Substitutions in a minibinder designed against flagellar biosynthesis protein FlgN

The starting design is a 73-residue minibinder that lays two helices against the flagellar biosynthesis protein FlgN.

Target sequence: MKVDNDKAAMACAELSESLWRVRDLLELLAYRVEVQRALVETGRATWIARSTREVDQLLQQIRTAELMRAIETAPAAQALMLSDDASLGEIAAAAPAPWDHVIAEHRHALLEATSDLTQAALANRDLLANGARAVEDVLAQFSGPHTSSTYSAAGTPEHDPTRRLFDQSS

Starting design: MDEEEILREELRFLIELFKTTGKINDIVIFIFYLAKDPDDEDVERFFEELEKYNKEDDKELERLEKARKKREK

A model of the two together, with the target as the first chain:
Amino acid sequence: MKVDNDKAAMACAELSESLWRVRDLLELLAYRVEVQRALVETGRATWIARSTREVDQLLQQIRTAELMRAIETAPAAQALMLSDDASLGEIAAAAPAPWDHVIAEHRHALLEATSDLTQAALANRDLLANGARAVEDVLAQFSGPHTSSTYSAAGTPEHDPTRRLFDQSS
Amino acid sequence: MDEEEILREELRFLIELFKTTGKINDIVIFIFYLAKDPDDEDVERFFEELEKYNKEDDKELERLEKARKKREK
């Protein structure tokens, strides 16, 4: 039984188009994560809520794009006589030229993009967690049991660097 | 404006950003799983590290939400 190269090429072209969409959105997400970090570090609180909405909207777009990509994987896998859930590596290995190289490049780019995003998200996680802890320590002065309220004025909020990043410059 | 109200709003924003960071990891895991080679040991280590970080995120988010709700009383 032989692979129909014309059918495989057409299915790989459609898969490649959907992979480009996922890659473009991941690149935009990496940029917006860097913007979000910069806003937190420079205390631009007025823009932080907008940045959060933009990231949430982008994550929804990425989910939709990935669903479309998953749908396009099945025709490509079928044309190559692979399982419907074949990996991109398996598709690249079986695909006719030039799609073997095209799909392999998509795979490399996706792995690199996900690695880069993970590192950016981890860095942002620590920044945000430390900032939130600093804010909650200050808030404890207003609503906790009396035993620490006055005492905690002894320098908890004024030397927190994350709090300075959220300070309004007015 | 009440300094306590400003700080409560600031805490809310930070927690929402933290949640958004966790959503990024979820998308990354889904896409990475589809793109990985089945036999790549470096990929398996990356996946294990990512799951470890997600577990730490869940713990930290739970702690922060508890602290926020306590402050709202």

The binder's first helix supplies a long hydrophobic face, from Leu7 against target Val135 and Leu139 to Phe32 against target Leu111 and Thr114. The second adds salt bridges, including those from Glu56 and Asp57 to target Arg125. All structures and binding effects here are computed, not measured, and may be mistaken. Each step alters the best binder so far, called the parent.

1. In p.Glu16Arg + p.Lys23Arg, the outgoing Glu16 grazes target Thr52, while Lys23 forms a salt bridge with target Asp56 and rests on target Leu59. The pair is predicted to weaken binding. No reliable pose emerges, so contacts cannot explain the result.

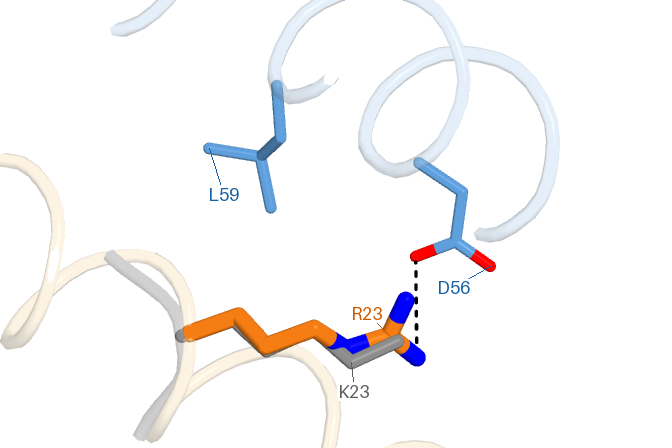
Binder p.Lys23Arg near target Asp56 and Leu59, with the old side chain gray, the new one orange and target residues blue. The close-ups each come from a single predicted structure, whose polar contacts are dashed; a bond that most other predictions lack is treated as absent in the text.

2. The substitutions p.Ile31Pro + p.Ala35Gly replace Ile31, which meets target Leu26, Glu66 and Thr114, and Ala35, which touches target Leu111 and hydrogen-bonds through its backbone to target Arg107. According to the structural model, they decrease binding. The binder cannot be placed with confidence; proline and glycine both tend to destabilize helices and may unravel the end of this one.

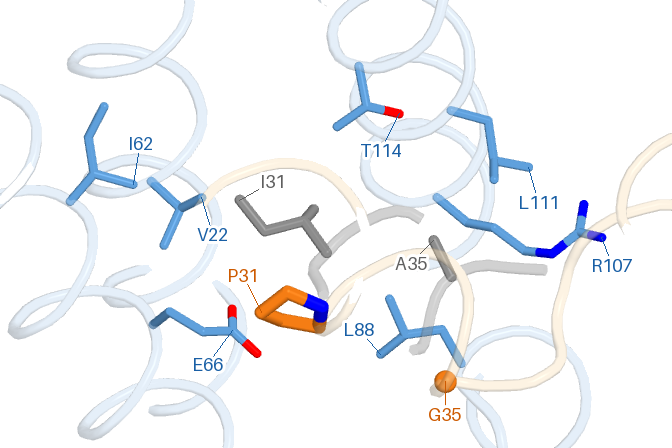
Binder p.Ile31Pro + p.Ala35Gly with target Glu66, Arg107, Leu111 and Thr114.

3. Before p.Thr21Leu + p.Leu34Met, both in the first helix, Thr21 contacts target Ala121 and Arg125, and Leu34 contacts target Glu66. For the binder carrying this pair, predicted association is favored over the parent, and it becomes the new parent. Leu21 additionally reaches target Asn124 and Leu128, while Met34 lies against target Arg69, Leu88 and Leu110. Better nonpolar packing at either site could account for the gain.

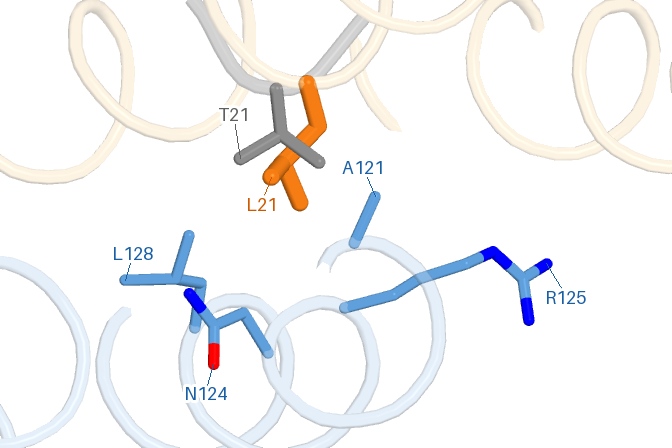
Binder p.Thr21Leu with target Ala121, Asn124, Arg125 and Leu128.

4. The pair p.Ala35Leu + p.Phe46Leu alters Ala35, beside target Arg107 and Leu111, and second-helix Phe46, which leans on target Thr118. It leaves predicted binding essentially unchanged and is not kept. Leu35 retains the backbone hydrogen bond and adds packing against target Arg107 and Leu110, whereas Leu46 finds no lasting contact. The effects may cancel, or both may be small.

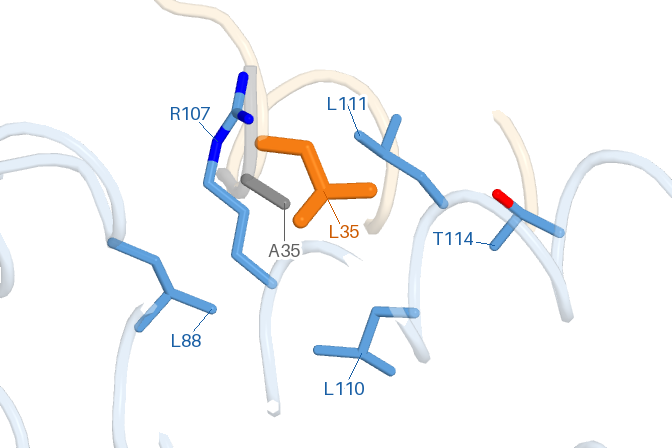
Binder p.Ala35Leu with target Leu88, Arg107, Leu110, Leu111 and Thr114.

5. With p.Leu17Gly + p.Lys36Gly, the binder exchanges Leu17, seated against target Gln36, Ile48 and Leu128, and loop residue Lys36, which brushes target Arg107 and Leu111. According to the structural model, binding increases greatly, and both substitutions are carried forward. Neither glycine makes much contact, but the first helix now engages a loop near the target's C-terminus: binder Glu3, Ile6 and Glu9 meet target Arg164, Gln168 and Phe166, respectively. Binder Phe13 now sits against the former partners of Leu17. Removing the leucine may make room for this arrangement, although neither glycine is tested alone.

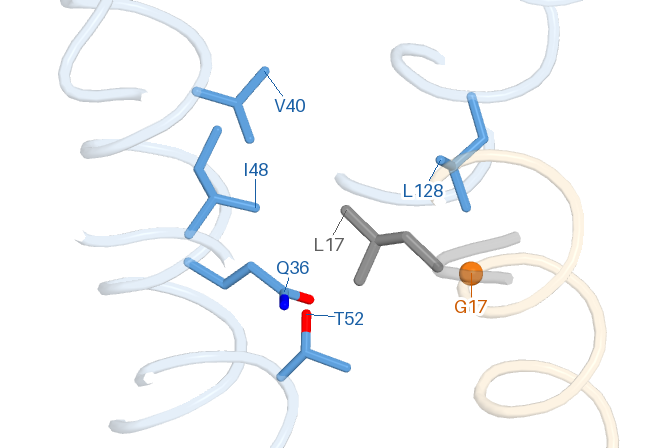
Binder p.Leu17Gly with target Gln36, Val40, Ile48, Thr52 and Leu128.

6. In p.Glu10Lys + p.Phe13Leu, the outgoing Glu10 pairs with target Arg164, hydrogen-bonds to the backbone of target Leu165 and touches target Val135 and Phe166. Phe13 nestles among target Gln36, Val40, Ile48, Leu128, Leu165 and Phe166. For this variant, computed association is disfavored relative to the parent. The pose shifts, bringing Lys10 to target Gly43 and Ala45 and Leu13 to target Ala45 and Ala49, and the loop contacts disappear. Charge reversal beside an arginine and loss of the aromatic ring are both plausible causes.

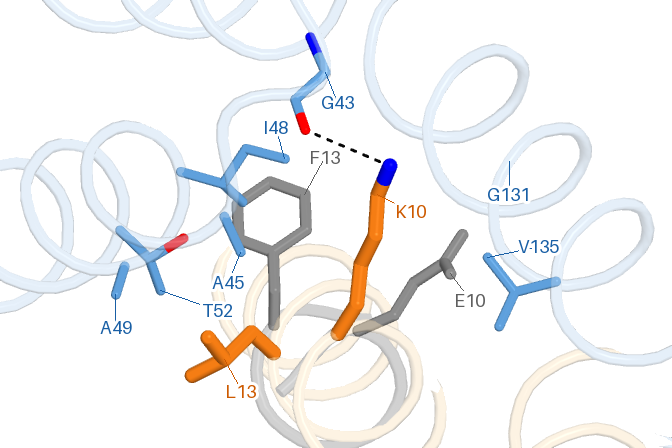
Binder p.Glu10Lys + p.Phe13Leu with target Gly43, Ala45, Ile48, Ala49 and Val135.

7. The substitutions p.Lys23Leu + p.Arg71Lys affect Lys23, lying on target Leu59, and Arg71, which meets target Leu139 from the end of the second helix. They are predicted to weaken binding sharply. Leu23 still touches target Leu59 and Lys71 hydrogen-bonds to target Ser143, but binder Glu3, Ile6 and Glu9 lose their loop partners. Leucine cannot complement the charge of nearby target Asp56, which may matter, though the local contacts do not explain so large a drop.

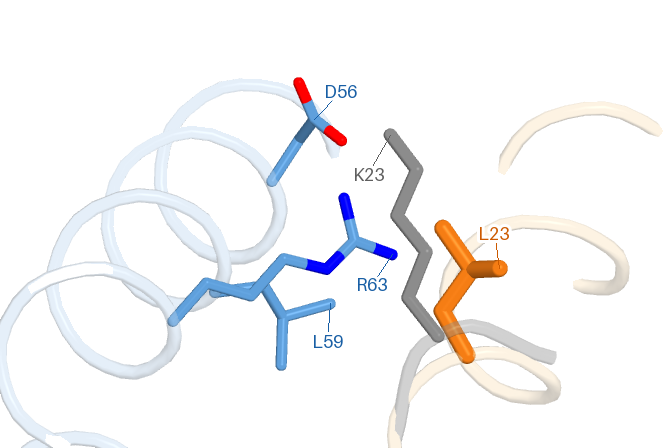
Binder p.Lys23Leu with target Asp56, Leu59 and Arg63.

8. The pair p.Phe13Leu + p.Arg71Val replaces the ring lying between the target's helices and loop, along with the arginine on target Leu139. According to the structural model, it decreases binding. Val71 preserves that contact, but Leu13 reaches only target Ala49, the binder moves and loop contacts are lost. The resemblance to step 6 suggests that leucine cannot fill the phenylalanine's site, although neither step isolates it.

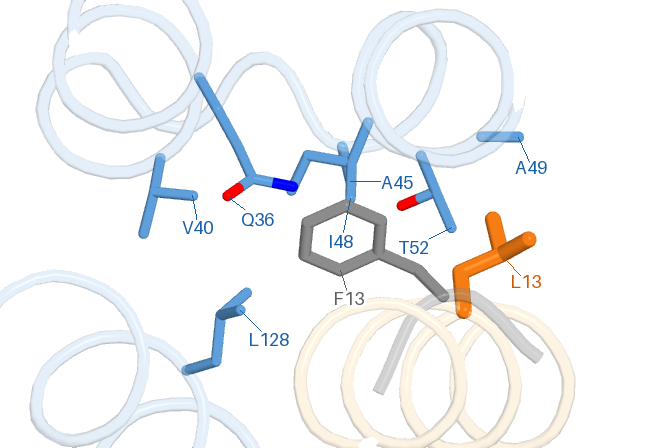
Binder p.Phe13Leu with target Gln36, Val40, Ile48, Ala49 and Leu128.

9. Two acids change in p.Glu10Ala + p.Glu60Ser: Glu10, the partner of target Arg164, and Glu60, which touches target Ala132 near the like charge of target Glu136. For the binder carrying both, predicted association is on par with the parent, which is retained. Ala10 keeps only target Phe166, and Ser60 makes no persistent contact. Either the salt bridge is dispensable, or relief of repulsion at position 60 offsets its loss.

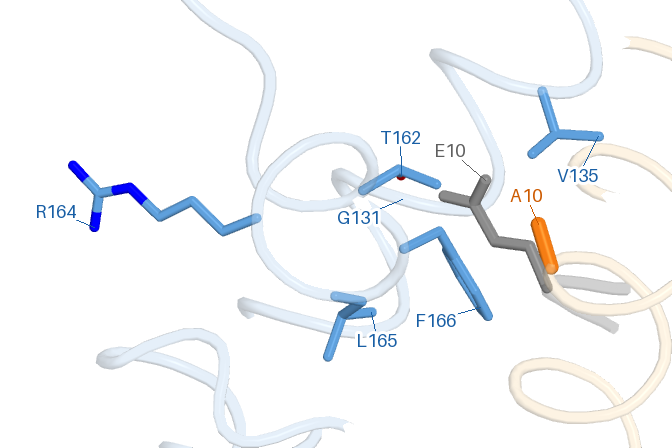
Binder p.Glu10Ala with target Val135, Arg164, Leu165 and Phe166.

10. At opposite ends of the first helix, p.Leu7Trp + p.Phe32Leu replaces Leu7, against target Val135 and Leu139, and Phe32, against target Leu111. The pair leaves modelled binding about the same and is not adopted. Trp7 contacts only target Val135, Leu32 skims target Leu111 and Thr114, and binder Ile6 and Glu9 release the loop. Both positions seem to tolerate another hydrophobic residue, but the contacts do not show why these losses cost so little.

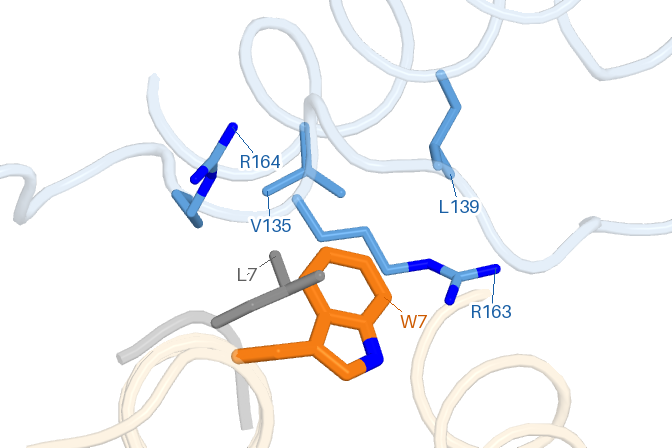
Binder p.Leu7Trp with target Val135, Leu139, Arg163 and Arg164.

11. In the second helix, p.Phe46Leu + p.Tyr53Asn replaces Phe46, on target Thr118, and Tyr53, on target Leu122 and Arg125. According to the structural model, the pair increases binding, and the variant becomes the parent. Leu46 scarcely reaches target Thr118, while Asn53 both touches and hydrogen-bonds to target Arg125. An amide oxygen suits the arginine's guanidinium group and may explain the gain, though a contribution from Leu46 cannot be excluded.

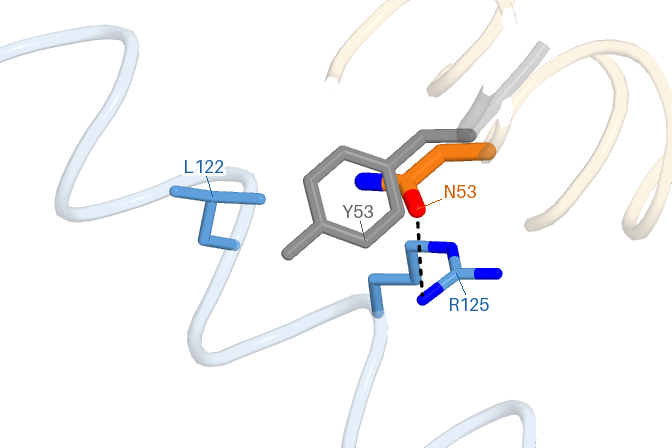
Binder p.Tyr53Asn with target Leu122 and Arg125.

12. Before p.Thr20Leu + p.Glu49Ala, Thr20 lightly contacts target Val55 and Leu59, and Glu49 grazes target Leu122. For this variant, computed association is on par with the parent, which stays. Leu20 settles against target Thr52, Val55 and Asp56, and Ala49 has no regular partner. The extra packing may be worth little because this patch is partly polar.

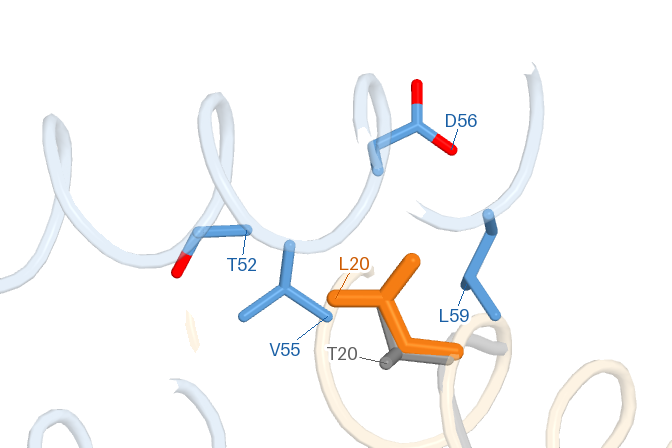
Binder p.Thr20Leu with target Thr52, Val55, Asp56 and Leu59.

13. The pair p.Ala35Leu + p.Val43Leu enlarges Ala35, next to target Arg107 and Leu111, and second-helix Val43, which lacks a stable target contact. It is predicted to leave binding roughly unchanged and is set aside. Leu35 again adds packing against target Arg107 and Leu110, while Leu43 remains unengaged. As in step 4, bulk at position 35 appears tolerated but unrewarded.

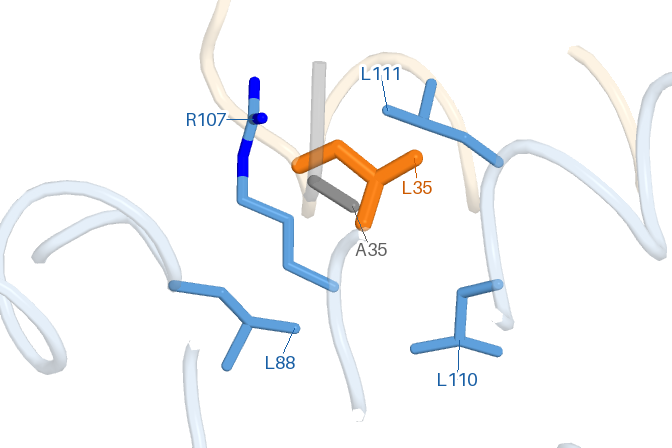
Binder p.Ala35Leu with target Leu88, Arg107, Leu110 and Leu111.

14. In p.Ile6Gln + p.Glu49Leu, the outgoing Ile6 rests on target Gln168, and Glu49 just reaches target Leu122. According to the structural model, the pair decreases binding. Neither new residue holds a contact, the pose shifts, and binder Glu9 and Glu10 part from target Phe166 and Arg164, respectively. Since position 49 accepts alanine in step 12, loss of the isoleucine's hold on the loop is the likelier cause, though it is not isolated.

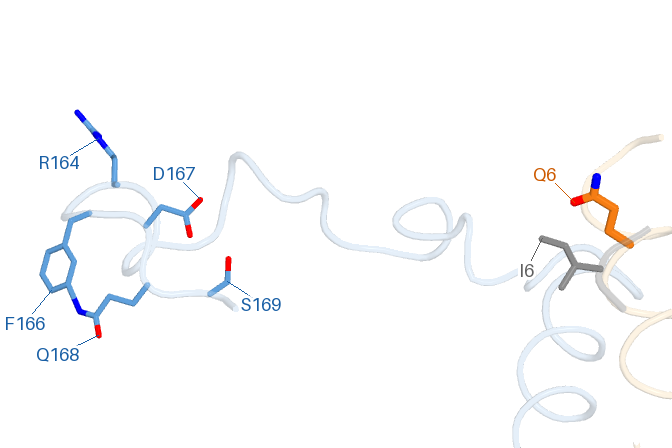
Binder p.Ile6Gln with target Arg164, Phe166, Asp167, Gln168 and Ser169.

15. The substitutions p.Thr20Asn + p.Ala35Leu change Thr20, at the edge of target Val55 and Leu59, and Ala35, by target Arg107 and Leu111. For the binder carrying them, predicted association is strongly disfavored relative to the parent. Asn20 lies against target Val55, Asp56 and Leu59, Leu35 behaves as before, and distant loop contacts are lost. Because Leu35 is tolerated in other pairs, suspicion falls on Asn20, which favors helices less than leucine does and may bury a polar amide against nonpolar side chains.

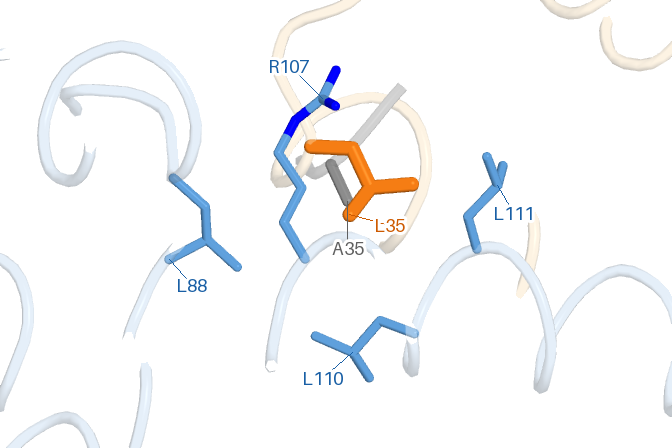
Binder p.Ala35Leu alongside target Leu88, Arg107, Leu110 and Leu111.

16. Before p.Met34Gln + p.Gly36Glu, Met34 contacts target Arg69 and Leu88, sharing a backbone hydrogen bond with the latter, and Gly36 brushes target Arg107 and Leu111. The pair leaves predicted binding about the same and is not kept. Gln34 retains the hydrogen bond but loses packing against target Leu88, while Glu36 forms a salt bridge with target Arg107 and touches target Leu111. The new charge pair may balance the lost hydrophobic contact.

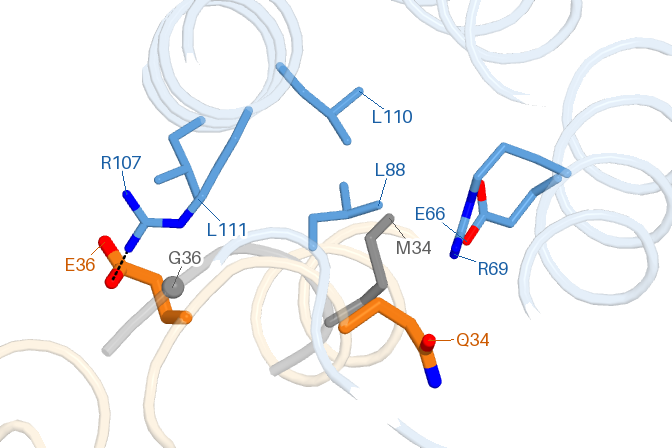
Binder p.Met34Gln + p.Gly36Glu with target Arg69, Leu88, Arg107 and Leu111.

The best design combines steps 3, 5 and 11: p.Leu17Gly + p.Thr21Leu + p.Leu34Met + p.Lys36Gly + p.Phe46Leu + p.Tyr53Asn. It is predicted to bind far better than the starting design, with a confidently modelled interface.

Final design: MDEEEILREELRFLIEGFKTLGKINDIVIFIFYMAGDPDDEDVERLFEELEKNNKEDDKELERLEKARKKREK

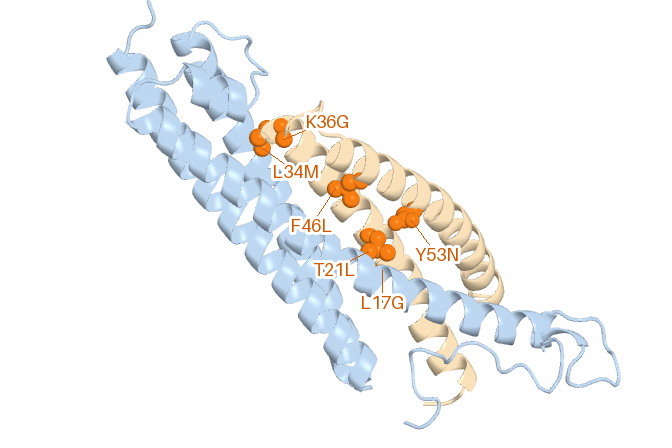
The final complex, with the target pale blue, the binder pale orange and side chains that differ from the start as orange spheres.

Against FlgN, the predictions favor a long helix with a hydrophobic face: Leu7, Leu11 and Leu14 around target Val135, Phe18 and Leu21 on target Leu128, Val28, Ile31 and Phe32 around target Thr114, and Met34 on target Leu88. They favor an aromatic ring at binder position 13, with glycine at 17 apparently leaving it room. Phe13, Ile6, Glu9 and Glu10 together hold the target's loop from Arg164 to Gln168. Charged target residues take polar partners: Asn53, Glu56 and Asp57 for target Arg125, Lys23 for target Asp56, and Arg63 for target Glu136.

Judging from paired substitutions, the predictions disfavor glutamine at binder position 6, lysine at 10, leucine at 13, asparagine at 20, replacement of Lys23, and proline at 31 combined with glycine at 35. Leucine at 20 or 35 brings no evident benefit. Every disfavored variant that can be placed loses contacts with the target's loop, so preserving them appears the safer course, although partial losses are sometimes tolerated.